# Reading a minibinder's interface with a PIN family toxin

The starting design is a helical minibinder of 92 residues, set against a bacterial target, the putative PIN family toxin of a toxin-antitoxin system.

Target sequence: MKIFADTNVLVSAFTARGLCADLLEIILADHQLMTGEFVLLELQRVLTTKLKVPKRKVSDVLQFLRNHHVEPIPDNPSEVKVRDEDDRWVLESALRAKADILVTGDKDLLTISKQVPQLRIVTPREFWELVQK

Starting design: GAERNLRYFERNYDRIYRNYRKYDSRRALRLARRAFGDDFDEILDLLQDNDYEEEEKVRIAGFIAANRADELGFSEEEFEALIAAILNEVLQ

In silico complex, binder last:
């Protein structure tokens, strides 16, 4: 499956042991990891300015992710109304990438999932339940 | 680097997680405000506005504190106080 990871999933996967790190390993082993350029710019900002991650480690994370599918920033955000405007860019990126699944902990994206039937929007826990035996 | 602080955090994970409420919350909060400034509110928003499981919040907090404590040369006590400041706000 084509699995699009948002910023907060990637933050957790690269900063902590736990569910998101485990999901990333499964995606890399059995699926296709995707993200977007909008997400990578946000990830860079969060890791460097908010979380104070050393620049070398931020560079390594971004370089690793750029070896996978990174959807260019779309010309326009999604027309689906989402409370957080930045989420419209994440949503459009996932749709343009033709992802099967968007994995997100973002409550605003999860709230509008019924409005986007062509894309499964799931939590990390829900994705884990989909792929485990 | 911050790796020494991360090793300390992993070794002491259960004790830190079990005991974060025992820190003087006002003193810990002042330390966190001094360490992170305006970025402290952004850290809280990251951990509160996303569907992270509780253990993920604890581990992300430890990671953030480890990096900043290394940058500022904090003692182990100051490092733990920084973690407690975050956890007291996000694990209610």
């Amino acid at each position: 499956m084509k699995i699009f990871a948002d910023t907060n999933v990637l933050v957790s996967a690269f900063t902590a042991r736990g569910l998101c790190a485990d999901l990333l390993e499964i995606i890399l082993a059995d699926h296709q990891l995707m993200t977007g350029e909008f997400v990578l710019l946000e990830l860079q900002r969060v890791l460097t300015t908010k979380l104070k991650v050393p620049k070398r480690k931020v560079s390594d994370v971004l370089q690793f992710l750029r070896n996978h599918h990174v959807e260019p920033i779309p010309d326009n955000p999604s027309e689906v109304k989402v409370r957080d405007e930045d989420d419209r860019w994440v949503l459009e990126s996932a749709l343009r990438a033709k992802a099967d699944i968007l994995v997100t902990g973002d409550k605003d994206l999860l709230t509008i999932s019924k409005q986007v039937p062509q894309l499964r929007i799931v939590t990390p826990r829900e994705f884990w339940e989909l792929v485990q035996k | 680097g911050a790796e020494r602080n991360l090793r300390y955090f992993e070794r002491n994970y259960d004790r830190i997680y079990r005991n974060y409420r025992k820190y003087d919350s006002r003193r810990a909060l002042r330390l966190a405000r001094r360490a992170f400034g305006d970025d402290f509110d952004e850290i809280l928003d990251l951990l509160q506005d996303n569907d992270y499981e509780e253990e993920e919040k604890v581990r992300i907090a430890g990671f953030i504190a480890a990096n900043r404590a290394d940058e500022l040369g904090f003692s182990e006590e100051e490092f733990e106080a920084l973690i407690a400041a975050i956890l007291n706000e996000v694990l209610q």

Binder helix 3 lies along target K50, L51 and K52, and the following loop reaches target N8, S12, G105 and R125. Helix 4 meets target S12, T15, R17, L51, V53 and K57, while E10 in helix 1 forms a salt bridge with target R17.

All structures, and all verdicts on whether binding rises, falls or holds, are computed rather than measured. Each mutant is made from and compared with the incumbent, the best design so far. Residues belong to the binder unless marked as the target's.

## L46F

What does a larger hydrophobic side chain do in helix 3?

Prediction: L46F ranks about the same and is not kept. Leucine touches target L51, while phenylalanine also reaches target V11, V46 and K50. Contacts lost at D51 and I60 may offset the gain.

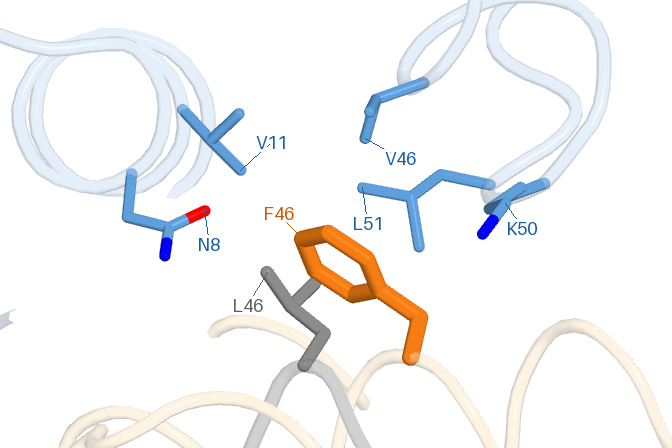
L46F beside target V11, V46, K50 and L51, with the old side chain gray, the new one orange and target residues blue. Dashes in these pictures mark polar contacts in a single prediction; only those that persist from model to model count as bonds in the text.

## E42R/F63Q

How does a charge reversal in helix 3 combine with a polar replacement in helix 4?

Prediction: E42R/F63Q ranks far worse and is discarded. E42 rested against target K50, and F63 against target T15, V53 and K57, but the mutant cannot be placed reliably. Repulsion from target lysines, lost aromatic packing or both could be responsible.

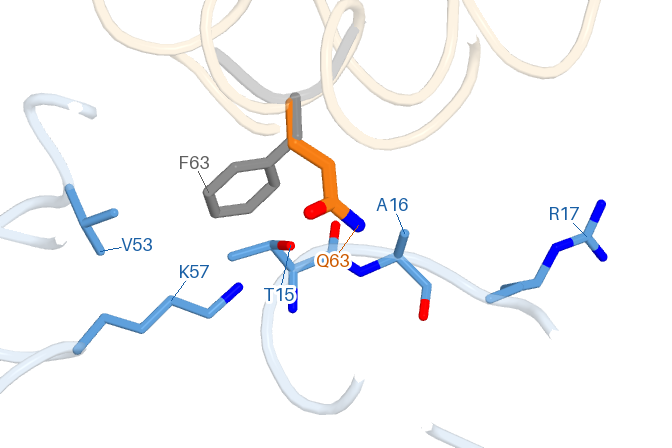
F63Q near target T15, V53 and K57, with the mutant laid onto the incumbent's pose.

## Y52S/E53P

What follows when serine and proline enter the loop?

Prediction: Y52S/E53P is far less likely to bind, by the model, and is dropped. Y52 hydrogen-bonded to the backbone of target N8 and lay against target N8 and S12, while E53 paired with target R125. The new pose is uncertain, and neither change can be blamed alone.

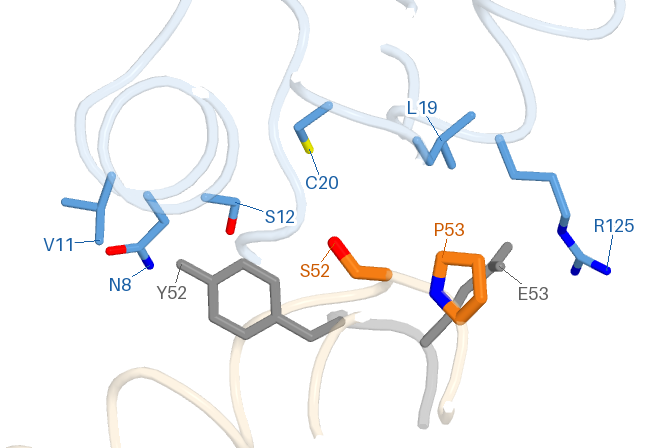
Y52S/E53P near target N8, S12 and R125.

## N50E

How does an acid compare with this loop amide?

Prediction: N50E ranks worse, so the incumbent stays. Asparagine touches and hydrogen-bonds to target N8, whereas the mutant has no dependable pose. Glutamate is longer, charged and unable to donate a side-chain hydrogen bond, any of which might matter.

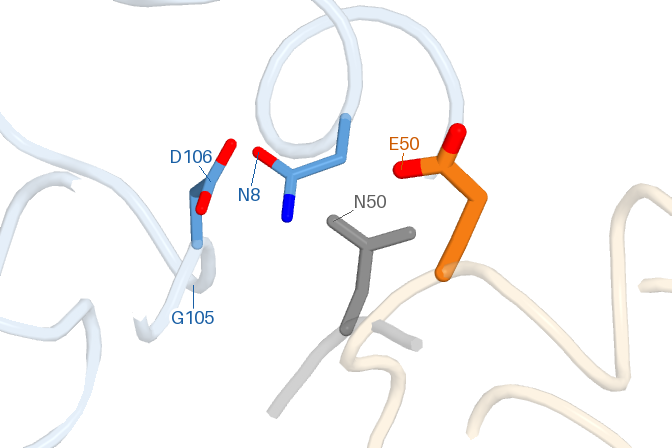
N50E near target N8, G105 and D106.

## I43M

Does an unbranched side chain here in helix 3 make a difference?

Prediction: I43M leaves the ranking essentially level and is not adopted. Isoleucine only grazes target K50 and L51. Methionine settles against target L51, with no evident benefit in this design.

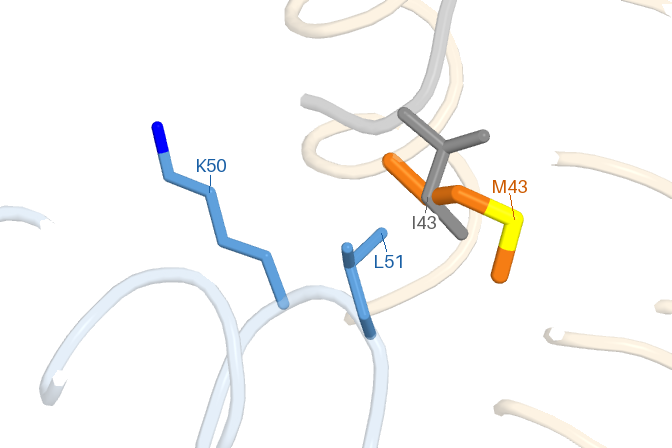
I43M beside target K50 and L51.

## R59D

What happens when this helix 4 charge is reversed?

Prediction: With R59D the modelled interaction holds steady, and the incumbent remains. Arginine sat against the like-charged target R17. Aspartate forms a salt bridge with it, hydrogen-bonds to its backbone and touches target A16. However, E10 loses its own bridge to target R17, perhaps cancelling the benefit.

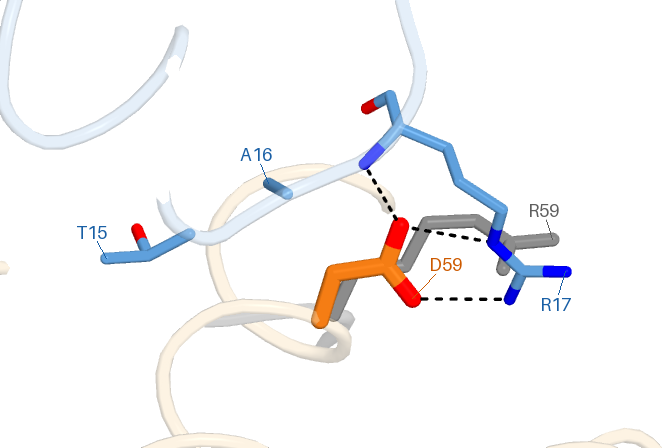
R59D beside target A16 and R17.

## D49Y

How does tyrosine fare at the end of helix 3?

Prediction: D49Y roughly ties with the incumbent and is set aside. Aspartate skims target G105 and K107, while tyrosine hydrogen-bonds to target D108, a contact that apparently adds little.

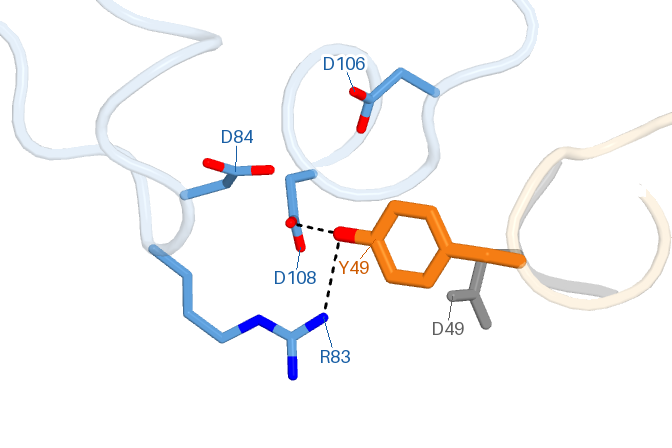
D49Y near target D106 and D108.

## L46F/R59D

What do these helix 3 and helix 4 changes do together?

Prediction: L46F/R59D ranks better and becomes the incumbent. F46 extends leucine's contact with target L51 to target V11, V46 and K50, and D59 replaces repulsion from target R17 with a salt bridge and a backbone hydrogen bond. Among other shifts, E42 gains a bridge to target K52 and E53 loses its bridge to target R125. Neither change helped clearly alone, so small benefits may be adding up.

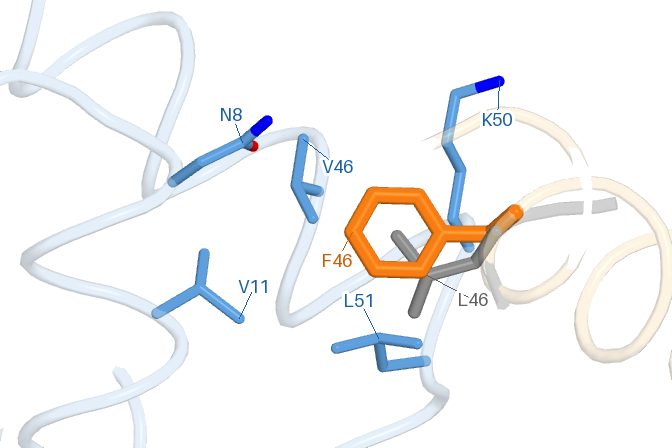
L46F near target V11, V46, K50 and L51, with the old binder laid onto the new pose.

## Y13F/I43M

What if helix 1 loses a hydroxyl as helix 3 takes methionine?

Prediction: With Y13F/I43M the modelled interaction gets much stronger, and both changes are carried forward. Position 13 largely withdraws from target R17, M43 meets target L51 where isoleucine made little contact, and F36 now touches target K52. Tighter packing may contribute, but I43M was neutral in the starting design and Y13F is untested alone, so the credit cannot be divided.

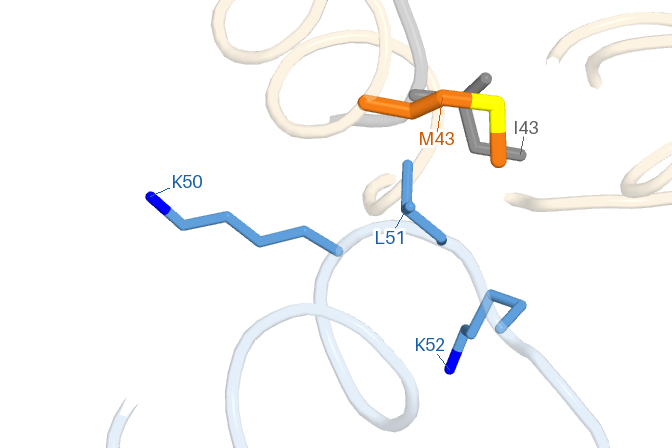
I43M beside target K50, L51 and K52.

## E56D

Does the length of this helix 4 acid matter?

Prediction: E56D ranks far worse and is rejected. Glutamate hydrogen-bonds to target S12, while aspartate merely brushes target S12, A16 and G18. The charge is unchanged, which points to lost reach.

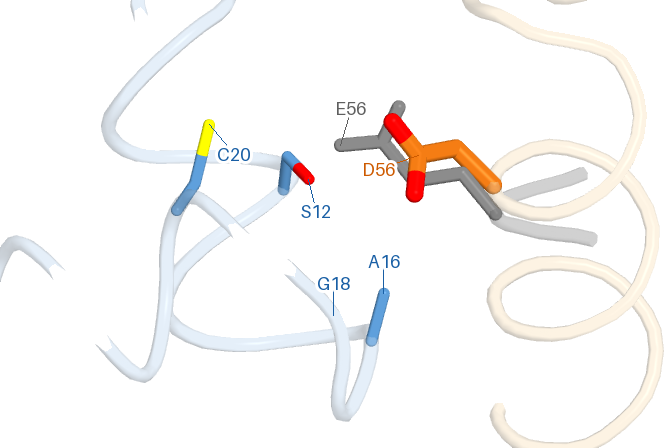
E56D near target S12, A16 and G18.

## D59R

What does restoring the original arginine in helix 4 do?

Prediction: D59R makes the modelled interaction much weaker, so aspartate stays. Arginine touches target A16 but loses the salt bridge and backbone hydrogen bond with target R17, and F36 leaves target K52. This isolated reversal suggests that charge complementarity matters in the current design.

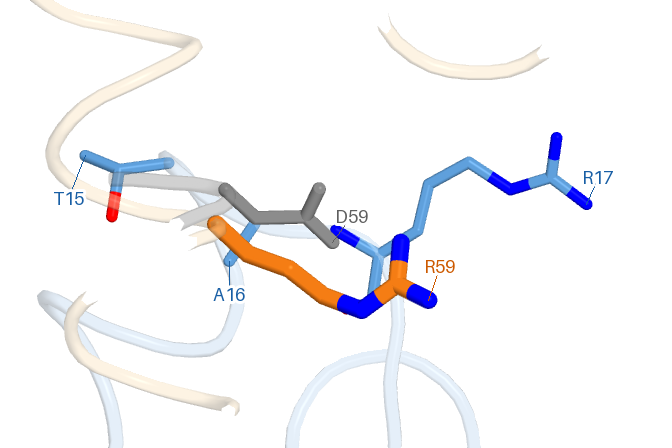
D59R beside target A16 and R17.

## F46D/D59V

What comes of an acid in helix 3 and a valine in helix 4?

Prediction: By the model, F46D/D59V is far less likely to bind, and it is dropped. No trustworthy pose emerges. The mutant gives up both the ring against target V11, V46 and L51 and the acid paired with target R17, and either loss could be costly.

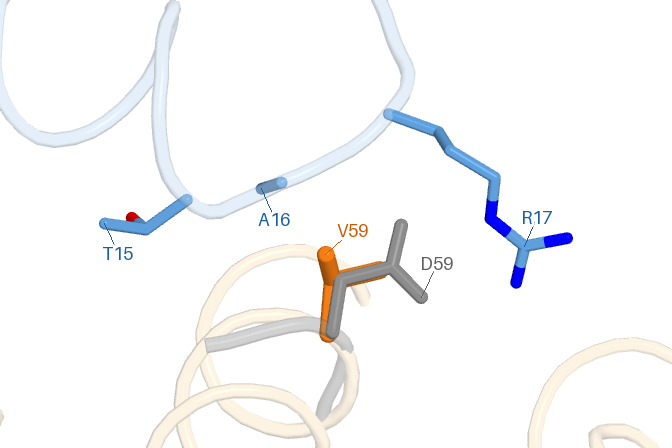
D59V near target A16 and R17, with the mutant laid onto the incumbent's pose.

## I60M

How does methionine compare with isoleucine in helix 4?

Prediction: I60M ranks better and joins the incumbent. Isoleucine scarcely reaches target T15 and A16, whereas methionine lies against target T15. Its longer, flexible chain probably closes a gap.

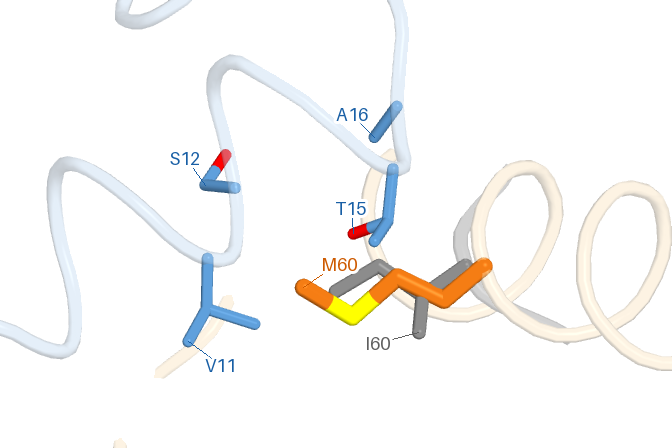
I60M beside target T15 and A16.

## Y52Q

What happens when an amide replaces the loop tyrosine?

Prediction: Y52Q ranks far worse, and tyrosine is retained. Glutamine hydrogen-bonds to target S12 but lacks tyrosine's hydrogen bonds to target N8 and its packing against both residues. E56 also loses its bond to target S12, which may add to the cost.

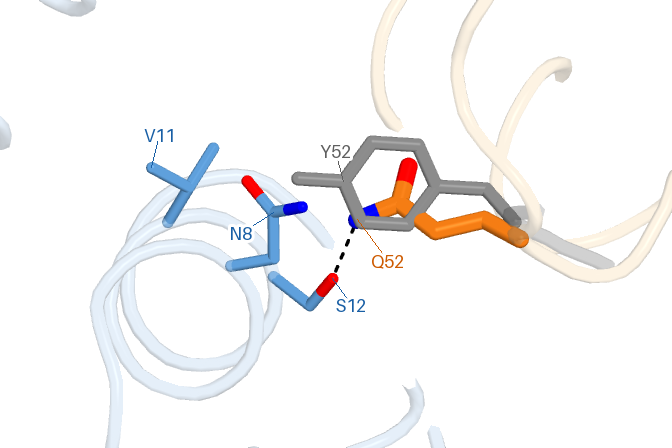
Y52Q beside target N8 and S12.

## D59E/F63A

How does helix 4 respond to a longer acid and an alanine?

Prediction: The modelled interaction gets far weaker with D59E/F63A, which is discarded. E59 keeps the salt bridge to target R17 but loses the backbone hydrogen bond and the contact with target A16. A63 gives up nearly all of the ring's contact with target T15 and V53. New loop contacts evidently do not compensate, and either change could dominate.

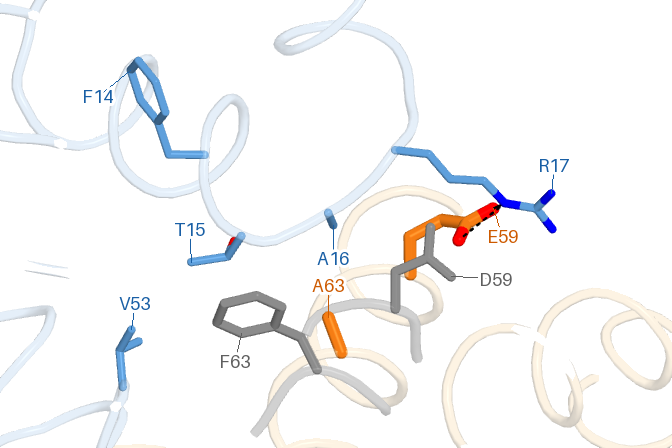
D59E/F63A near target T15, A16, R17 and V53.

## Y52F

What does removing the loop tyrosine's hydroxyl do?

Prediction: Y52F is about as likely to bind, by the model, and the incumbent stands. Phenylalanine loses the hydrogen bonds to target N8 but still rests against target N8 and S12. Taken with Y52Q, this suggests that the ring matters more than the hydroxyl.

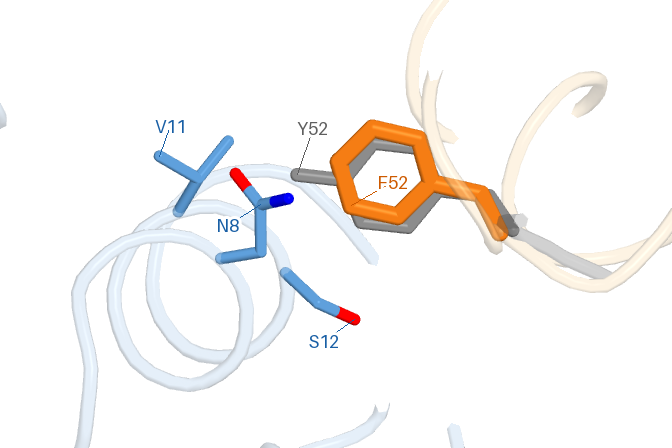
Y52F beside target N8 and S12.

## E53D/I64G

What results from a shorter loop acid and a glycine in helix 4?

Prediction: E53D/I64G ranks far worse and is not kept. Neither acid at position 53 holds a steady contact with the target, while glycine loses most of isoleucine's contact with target L51. Lost packing and a less stable helix are plausible causes, though I64G is not tested alone.

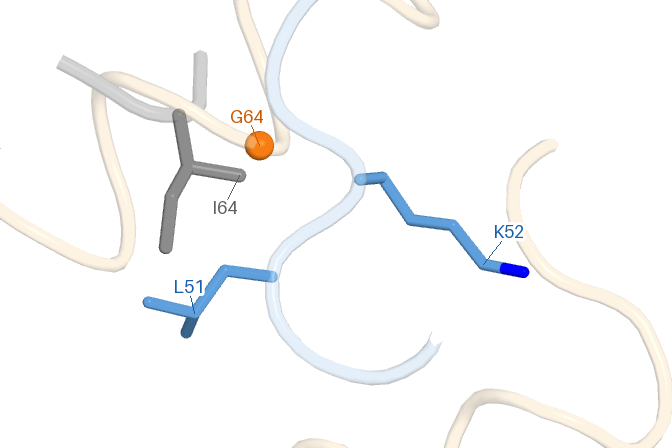
I64G beside target L51 and K52.

## Y13F/I43M/L46F/R59D/I60M

The best design overall carries these five changes. It ranks far better than the start, and its interface is predicted with confidence.

Final design: GAERNLRYFERNFDRIYRNYRKYDSRRALRLARRAFGDDFDEMLDFLQDNDYEEEEKVDMAGFIAANRADELGFSEEEFEALIAAILNEVLQ

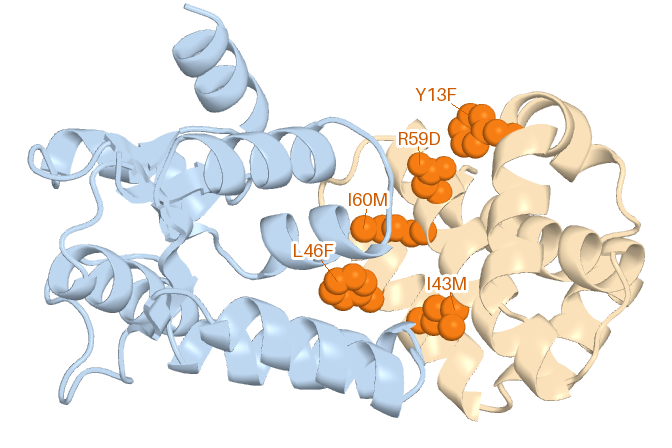
The final complex, with the target pale blue, the binder pale orange and the side chains that differ from the start as orange spheres.

The predictions favor hydrophobic cover around target L51, supplied by M43, F46 and I64, and against target T15, supplied by M60 and F63. Of these, only M60 shows a benefit as a single change, and the case for the others rests on combinations. They also favor an aromatic ring at position 52, either tyrosine or phenylalanine, against target N8 and S12.

Among polar contacts, the model prefers aspartate at 59 for target R17, glutamate at 56 to reach target S12, and asparagine over glutamate at 50 for target N8. It disfavors returning a positive charge to 59, shortening the acid at 56, and mutants that put small or polar residues at 46, 52, 63 or 64.